Researcher: The site on this helix-turn-helix transcriptional regulator from Ferrimonas is mostly helical, with leucines, alanines and tyrosines lying among charged and polar side chains. How does a nanobody cover the greasy parts while accommodating the charges?

The target sequence is: MAAPLTGLVNQQLIDDFSSRLAEFGLGRFYYTLLPNLFQKEKTLMDCDRSLDWKRFFNLKRMRYAVASDEDILRYREEYLQRFAHTDGNFRQGGFKPQWELLPCVWHDDGIPSRRLAGFRKLKQRHGFETRLVFYHVMPGREDIVGLCMLFSDKPADELETMLASSRQELAELIQAYSETFNALTFRSINPLANFGVLSPTCIQILAQVAEGFSSEEIGQQLFMTERGVNYHLDRARQILAARNRTNLVSKAYQQGVL

The starting nanobody is: QVQLQESGGGLVQAGGSLRLSCAASGSIRRIDYAGWYRQAPGKQREFVAISTPRRELDAGSVKGRFTISRDNAKNTVYLQMNSLEPEDTAVYYCNVAVSGTSYWGQGTQVTVSA

Backbone model:
Amino acid sequence: MAAPLTGLVNQQLIDDFSSRLAEFGLGRFYYTLLPNLFQKEKTLMDCDRSLDWKRFFNLKRMRYAVASDEDILRYREEYLQRFAHTDGNFRQGGFKPQWELLPCVWHDDGIPSRRLAGFRKLKQRHGFETRLVFYHVMPGREDIVGLCMLFSDKPADELETMLASSRQELAELIQAYSETFNALTFRSINPLANFGVLSPTCIQILAQVAEGFSSEEIGQQLFMTERGVNYHLDRARQILAARNRTNLVSKAYQQGVL
Amino acid sequence: QVQLQESGGGLVQAGGSLRLSCAASGSIRRIDYAGWYRQAPGKQREFVAISTPRRELDAGSVKGRFTISRDNAKNTVYLQMNSLEPEDTAVYYCNVAVSGTSYWGQGTQVTVSA
């Protein structure tokens, strides 16, 4: 059940982005960070920050997003539950985006004909007609992509006409605001934290290890058993592929969770 | 870890100008984002202007009258405010992001008299 970030991004900054998007026939959006799963080749796996996300990542566990409104996040929840698994836009775009053609329209013909009436009712309940997607590789973090989903009450062919003349201008706008959201909210939308891969308790424990405390001392400070502390550390070592505690702390800083 | 000190606020007559400064100190590798916000009594804090590595943006509410800039050598962020109106009266806050964490100053009062 994803929620809008409260207090970390000023609402008038969000409204300003929506206002500028309206010049392109858009206006509503949500934004988050995802692990970069578009390149499953050896080169991404050789990245120093690369993790085996397929074992730990679940897109439905997103806690927070930057969003124009809460209702668009309710749409996302139902879409992921009922339609995403058979939507050709979602399934095909998850592997090899054509970066130079972003942002791009997700056409309704990606939804199987047997599900299309239900999907159109979903759009109607949430007050939009057309979806666009934009991805960018986070500067300095090739293992992370920013996802901006954008929404319009205009029909798809009108937005395709707009993109024919304005795609690059729109892409630059979305990326500028996306980078602003990254800077303001990274601690919250870092995929390791935001999708529950490392729990808040685990992150607290890692912070204490970085300060030099033993598992026993951490247990006393956090009101948990030493065995419970070691469970979190063993899991963090598995997730971050760390050899020992020193390496675990180093990897935690490298990933930006500390 | 990072401390921010705003200065340059005060009383100014409508139509006048002020320049706010925000000096950042502490463990600063790079300022990834800088912004100015304001809060009038009884109102919500609102965005005024931001500076990212890609571009500068101002809020629609200030309609091009305010310009953010920065001096990276001094780790200082500025807000140039022109054509001030009484509705600009507020406490102005500096906000910077360093290494995924954002920090706020304590604020400086700007009062615009009719």

Modeller: All structures here are computed, and each mutation's effect is inferred from them rather than measured. Numbering runs sequentially along each chain, with no antibody scheme.

At the start, the binder's framework meets target N10, Q12, L13 and D16. CDR2 lies along target Q175 to T180, where binder R54 forms a salt bridge with E179. Binder Y33 in CDR1 rests on target T180 and L184, and A97 in CDR3 on target A183. Each step mutates the parent, meaning the best binder so far.

Researcher: What does L57→I do in CDR2?

Modeller: It is predicted to strengthen binding, and it enters the parent. Isoleucine lies against target Y177 just as leucine does, while binder R54 loses its contact with target A176. Branching nearer the backbone may suit the space better, but the contacts offer no clear explanation.

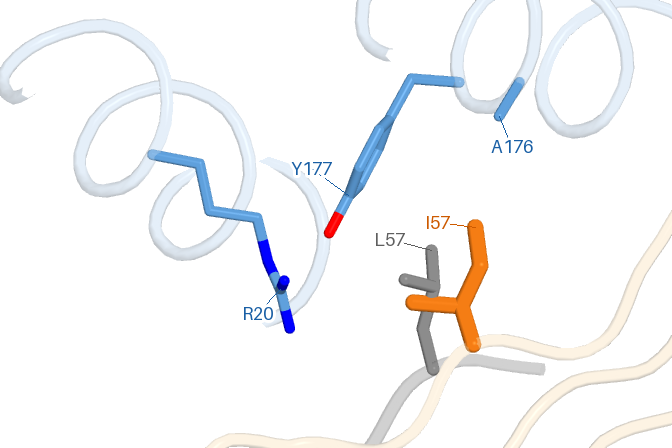
Binder L57→I near target R20, A176 and Y177, with the old side chain gray, the new one orange and target residues blue. Dashes in these pictures mark polar contacts in a single prediction; the text counts only contacts that most of the models share.

Researcher: And R55→Y in CDR2, with S99→R in CDR3?

Modeller: Predicted binding is greatly improved, and both are carried forward. Binder R55 rests only on target A176, whereas tyrosine spreads over Q175, A176 and E179 and hydrogen-bonds to E172. Its ring plausibly covers the helix while its hydroxyl serves the polar edge. Binder S99 only grazes target R187, but R99 makes a backbone hydrogen bond to it.

Elsewhere, binder I50 gains contact with target L13 and binder I57 with target A176, while binder R54 leaves target Q175. Since the mutations arrive together, neither can take the credit alone.

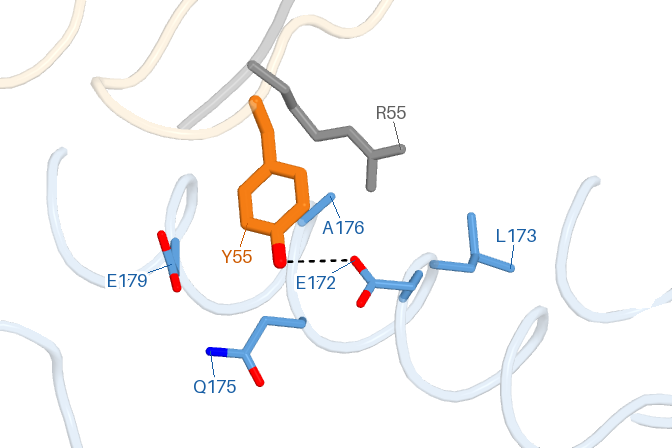
Binder R55→Y with target E172, L173, Q175, A176 and E179.

Researcher: What about I50→F and R54→L, both in CDR2?

Modeller: The pair is expected to hurt badly, so the parent stays. Phenylalanine keeps the isoleucine's contacts with target L13 and T180 and adds Y177. Leucine, though, cannot form the arginine's salt bridge and hardly reaches target E179. Losing that charge pairing may be costly, or the larger ring may crowd the interface; this step cannot separate the two.

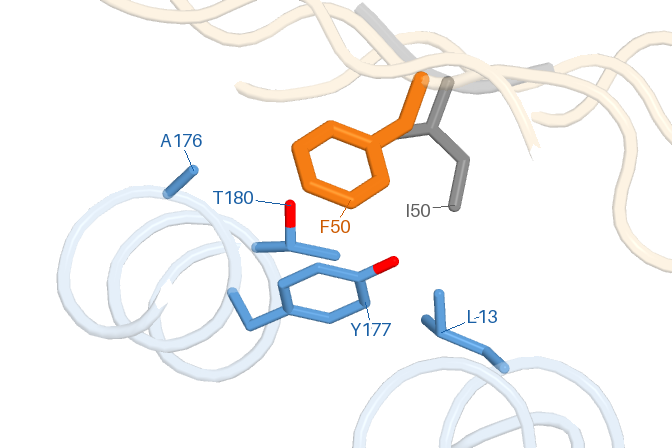
Binder I50→F with target L13, A176, Y177 and T180.

Researcher: Suppose we take P53→T in CDR2 and S102→Q in CDR3.

Modeller: Predicted binding is improved, and both join the parent. Neither proline nor threonine at binder position 53 touches the target consistently, and nor does S102. The longer Q102 lies against target L184 and hydrogen-bonds to the backbones of target L8 and L184. That bridge between distant parts of the chain is an appealing explanation, although removing proline could also matter by freeing the loop.

Meanwhile, binder R99 comes close to the like charge of target R187, and binder R54 keeps its salt bridge with target E179 but packs less against it.

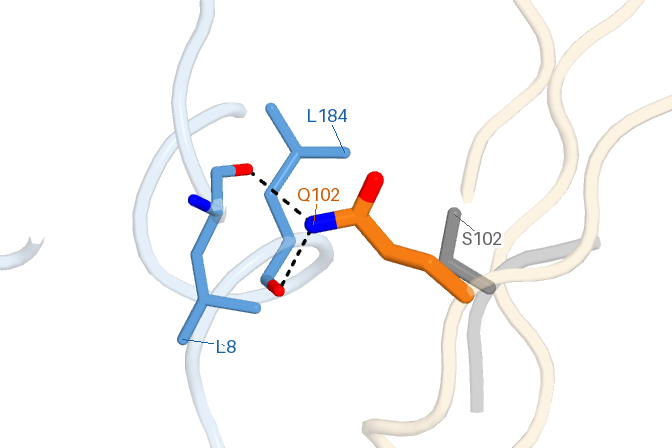
Binder S102→Q with target L8 and L184.

Researcher: How do N95→M and R99→N in CDR3 fare?

Modeller: Predicted binding is essentially unchanged, and neither is kept. Binder N95 brushes target L184, and methionine only brushes L8 and L184. N99 has no lasting contact, giving up both the backbone hydrogen bond to target R187 and the nearby positive charge.

Other contacts shuffle: binder D58 gains a salt bridge with target R20, for example, while binder I50 leaves target L13. The gains and losses may cancel.

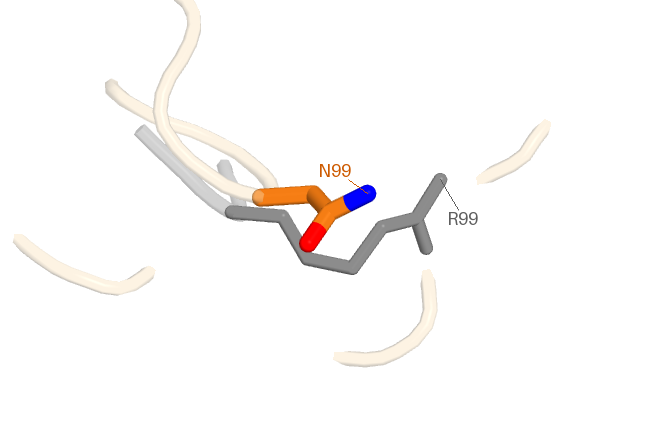
Binder R99→N, with the old binder laid onto the new pose and no target residue close enough to draw.

Researcher: Back in CDR2, what of R54→H with Y55→W?

Modeller: They make little difference to predicted binding, so the parent stands. Histidine trades the salt bridge for hydrogen bonds to target E179, and packs against it and target P139. Binder T52 and T53 also form hydrogen bonds to that glutamate. Tryptophan covers target Q175, A176 and E179 as tyrosine does, and adds E172. I infer that hydrogen bonds can stand in for the charge pair, at least alongside this larger ring.

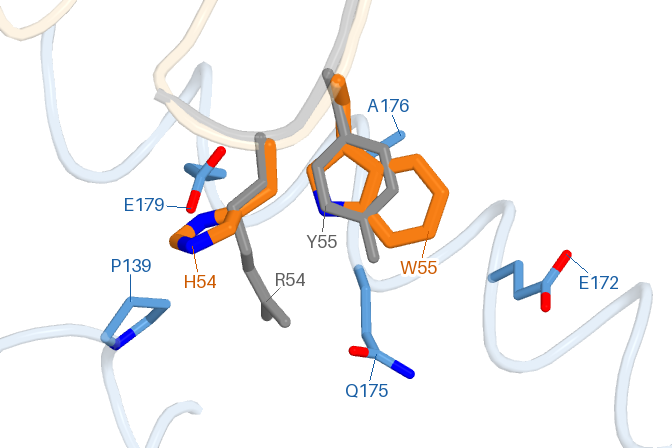
Binder Y55→W and R54→H with target P139, E172, Q175, A176 and E179.

Researcher: And D32→N in CDR1, paired with R99→Y?

Modeller: Again predicted binding holds level, and neither is adopted. Binder N32 settles against target A183, which the aspartate only skims. Y99 leaves target R187 to lie on target M138 and F186. Binder T52 and R54 add hydrogen bonds to target E179 and Q175, respectively. The contacts don't explain why these additions bring no net gain.

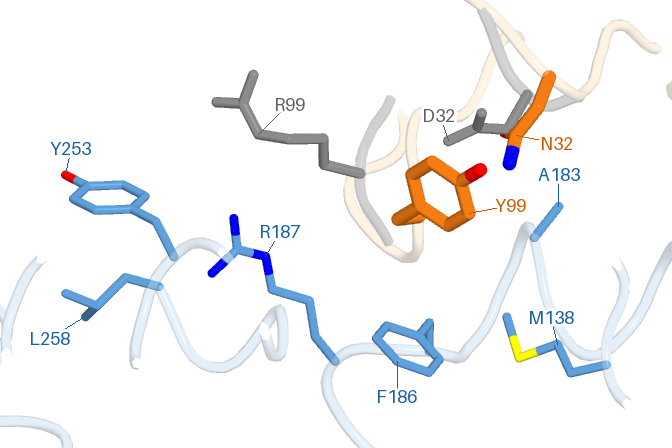
Binder R99→Y and D32→N with target M138, A183, F186, R187, Y253 and L258.

Researcher: What happens with G100→F alone, in CDR3?

Modeller: It is expected neither to help nor to hurt, and glycine stays. Binder G100 sits lightly by target A183, L184 and R187, while phenylalanine reaches target F186. There seems to be room for a ring, but an aromatic contact is not automatically useful.

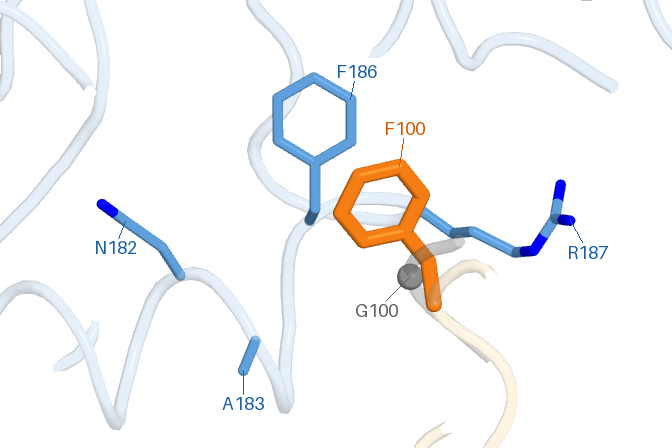
Binder G100→F with target N182, A183, F186 and R187.

Researcher: Then Y33→R in CDR1?

Modeller: That is predicted to weaken binding sharply, and it is dropped. Binder Y33 covers target T180, A183 and L184, a largely nonpolar patch. With arginine the binder has no reliable placement, so no new contacts can be described. Probably a flexible, charged side chain is a poor substitute for a flat ring where no acidic partner is among the contacts.

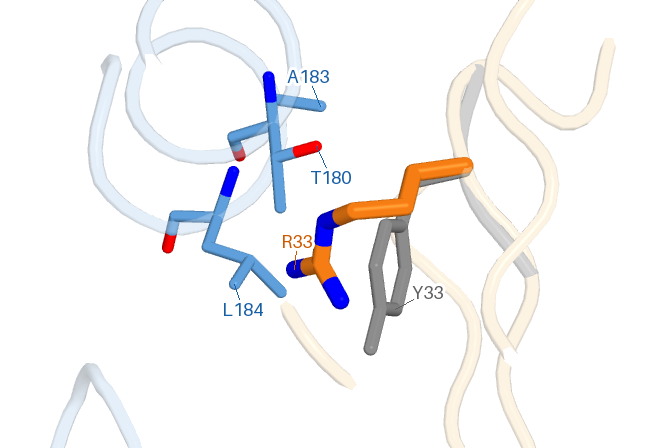
Binder Y33→R, laid onto the earlier design's pose, with target T180, A183 and L184.

Researcher: What does A97→P do in CDR3?

Modeller: Predicted binding is reduced, so alanine remains. Proline presses on target A183, which the parent's alanine only just meets, and binder G60 gains a backbone hydrogen bond to target D16. However, binder T52 loses target T180, and binder I57 loses target A176. Proline's rigid ring may distort the loop or nudge the binder away from the helix.

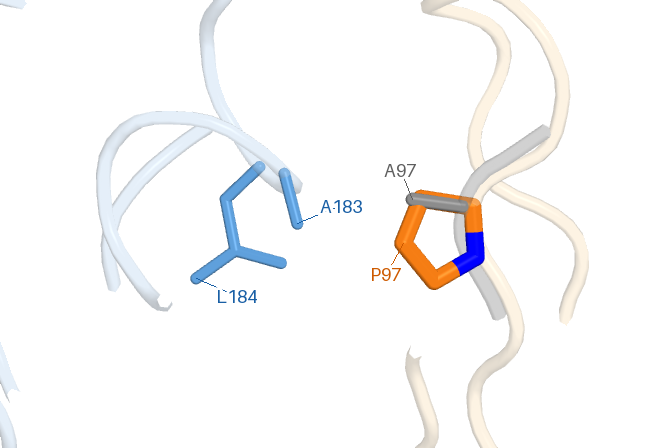
Binder A97→P with target A183 and L184.

Researcher: How about T52→R in CDR2 together with A97→W?

Modeller: A large loss of binding is predicted, and both are discarded. In the parent, binder T52 rests on target T180 and binder A97 lies just beside target A183. The variant has no dependable pose. Both mutations put long or bulky side chains where small ones face the helix, so crowding is a reasonable guess, though either could be responsible.

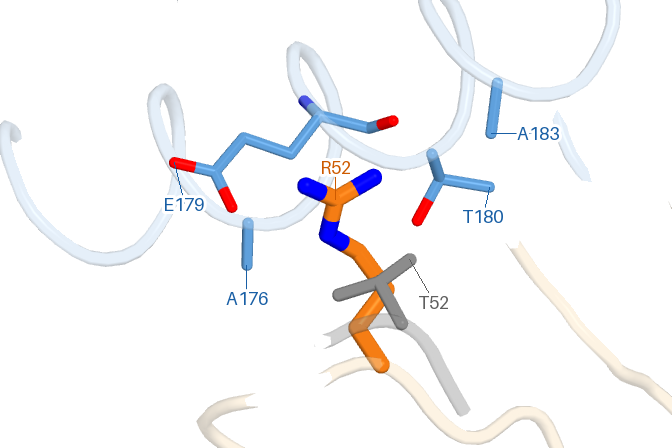
Binder T52→R, laid onto the earlier design's pose, with target A176, E179, T180 and A183.

Researcher: What if we reverse a charge with R99→D?

Modeller: Predicted binding is about the same, and the parent keeps arginine. Aspartate preserves the backbone hydrogen bond to target R187 and removes the like-charge pairing, but forms no salt bridge. Taken with the asparagine and tyrosine variants, this suggests that the side chain at binder position 99 matters little.

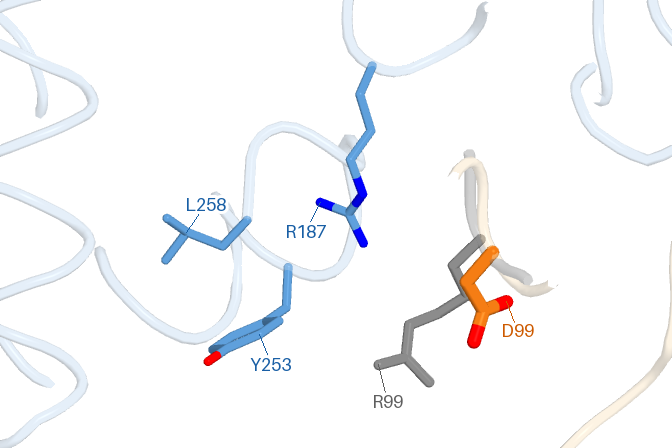
Binder R99→D with target R187, Y253 and L258.

Researcher: And G100→W?

Modeller: No real change in binding is expected, so it is left out. Tryptophan replaces glycine's glancing contacts with packing against target F186 and G256. Binder R99 gains a hydrogen bond to the backbone of target Y253, and binder G60 a backbone one to target D16. As with phenylalanine, extending over this neighbouring surface seems to add little.

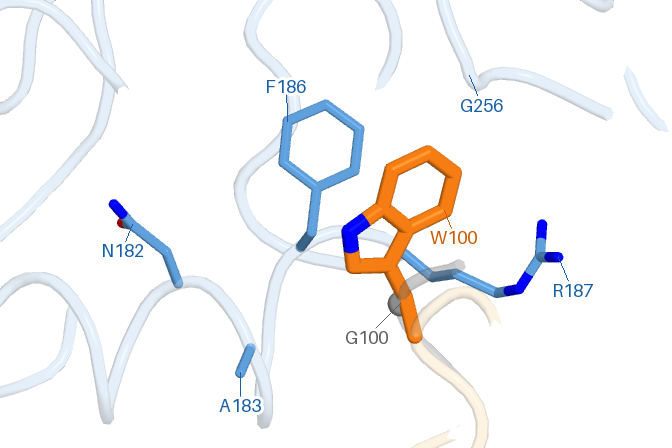
Binder G100→W with target N182, A183, F186, R187 and G256.

Researcher: What about A97→G?

Modeller: It leaves predicted binding much as it is, and the parent is retained. Glycine gives up the faint contact with target A183, and other contacts shift both ways: binder I57 gains target T180, for instance, while binder Y33 loses it. The alanine's methyl group appears dispensable. Given the proline result, this position may mainly need to stay unobtrusive.

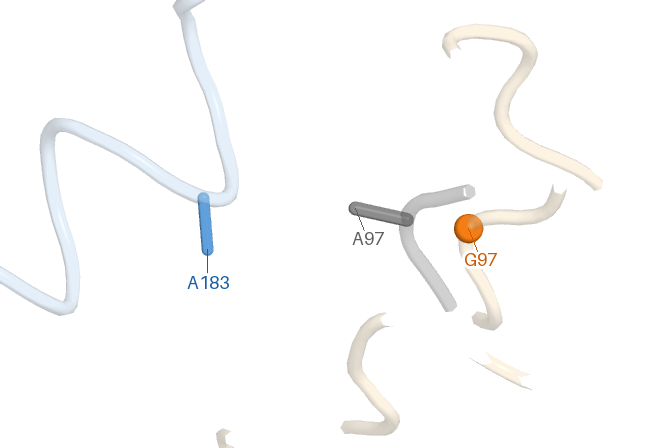
Binder A97→G with target A183.

Researcher: Which design comes out best overall?

Modeller: The one carrying P53→T, R55→Y, L57→I, S99→R and S102→Q. Its interface is confidently modelled, and its predicted binding is greatly improved over the start.

Its sequence is: QVQLQESGGGLVQAGGSLRLSCAASGSIRRIDYAGWYRQAPGKQREFVAISTTRYEIDAGSVKGRFTISRDNAKNTVYLQMNSLEPEDTAVYYCNVAVRGTQYWGQGTQVTVSA

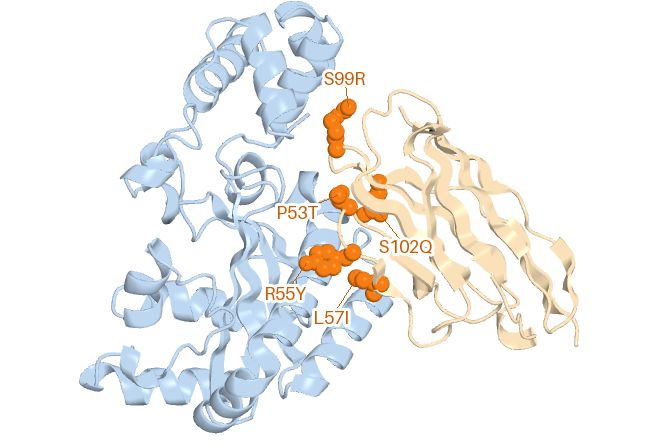
The whole final complex, with the target pale blue, the binder pale orange and side chains that differ from the start as orange spheres.

Researcher: So what does this target want from a binder?

Modeller: The predictions favor close coverage of the helix from target Q175 to L184. That means keeping binder Y33 over target T180, A183 and L184, an aromatic at binder position 55 over target Q175, A176 and E179, and isoleucine at binder position 57 against target Y177. The unchanged framework contacts around target N10 to D16 complete the interface, along with binder I50 on target L13.

They also favor polar partners: arginine or histidine at binder position 54 for target E179, and binder Q102 for the backbones of target L8 and L184. Those preferences, like the one at 55, rest on paired mutations. Binder positions 99 and 100 tolerate varied side chains without further predicted gain.

In the binder, avoid arginine at 33, proline at 97, bulk at 52 and 97 together, and phenylalanine at 50 combined with leucine at 54.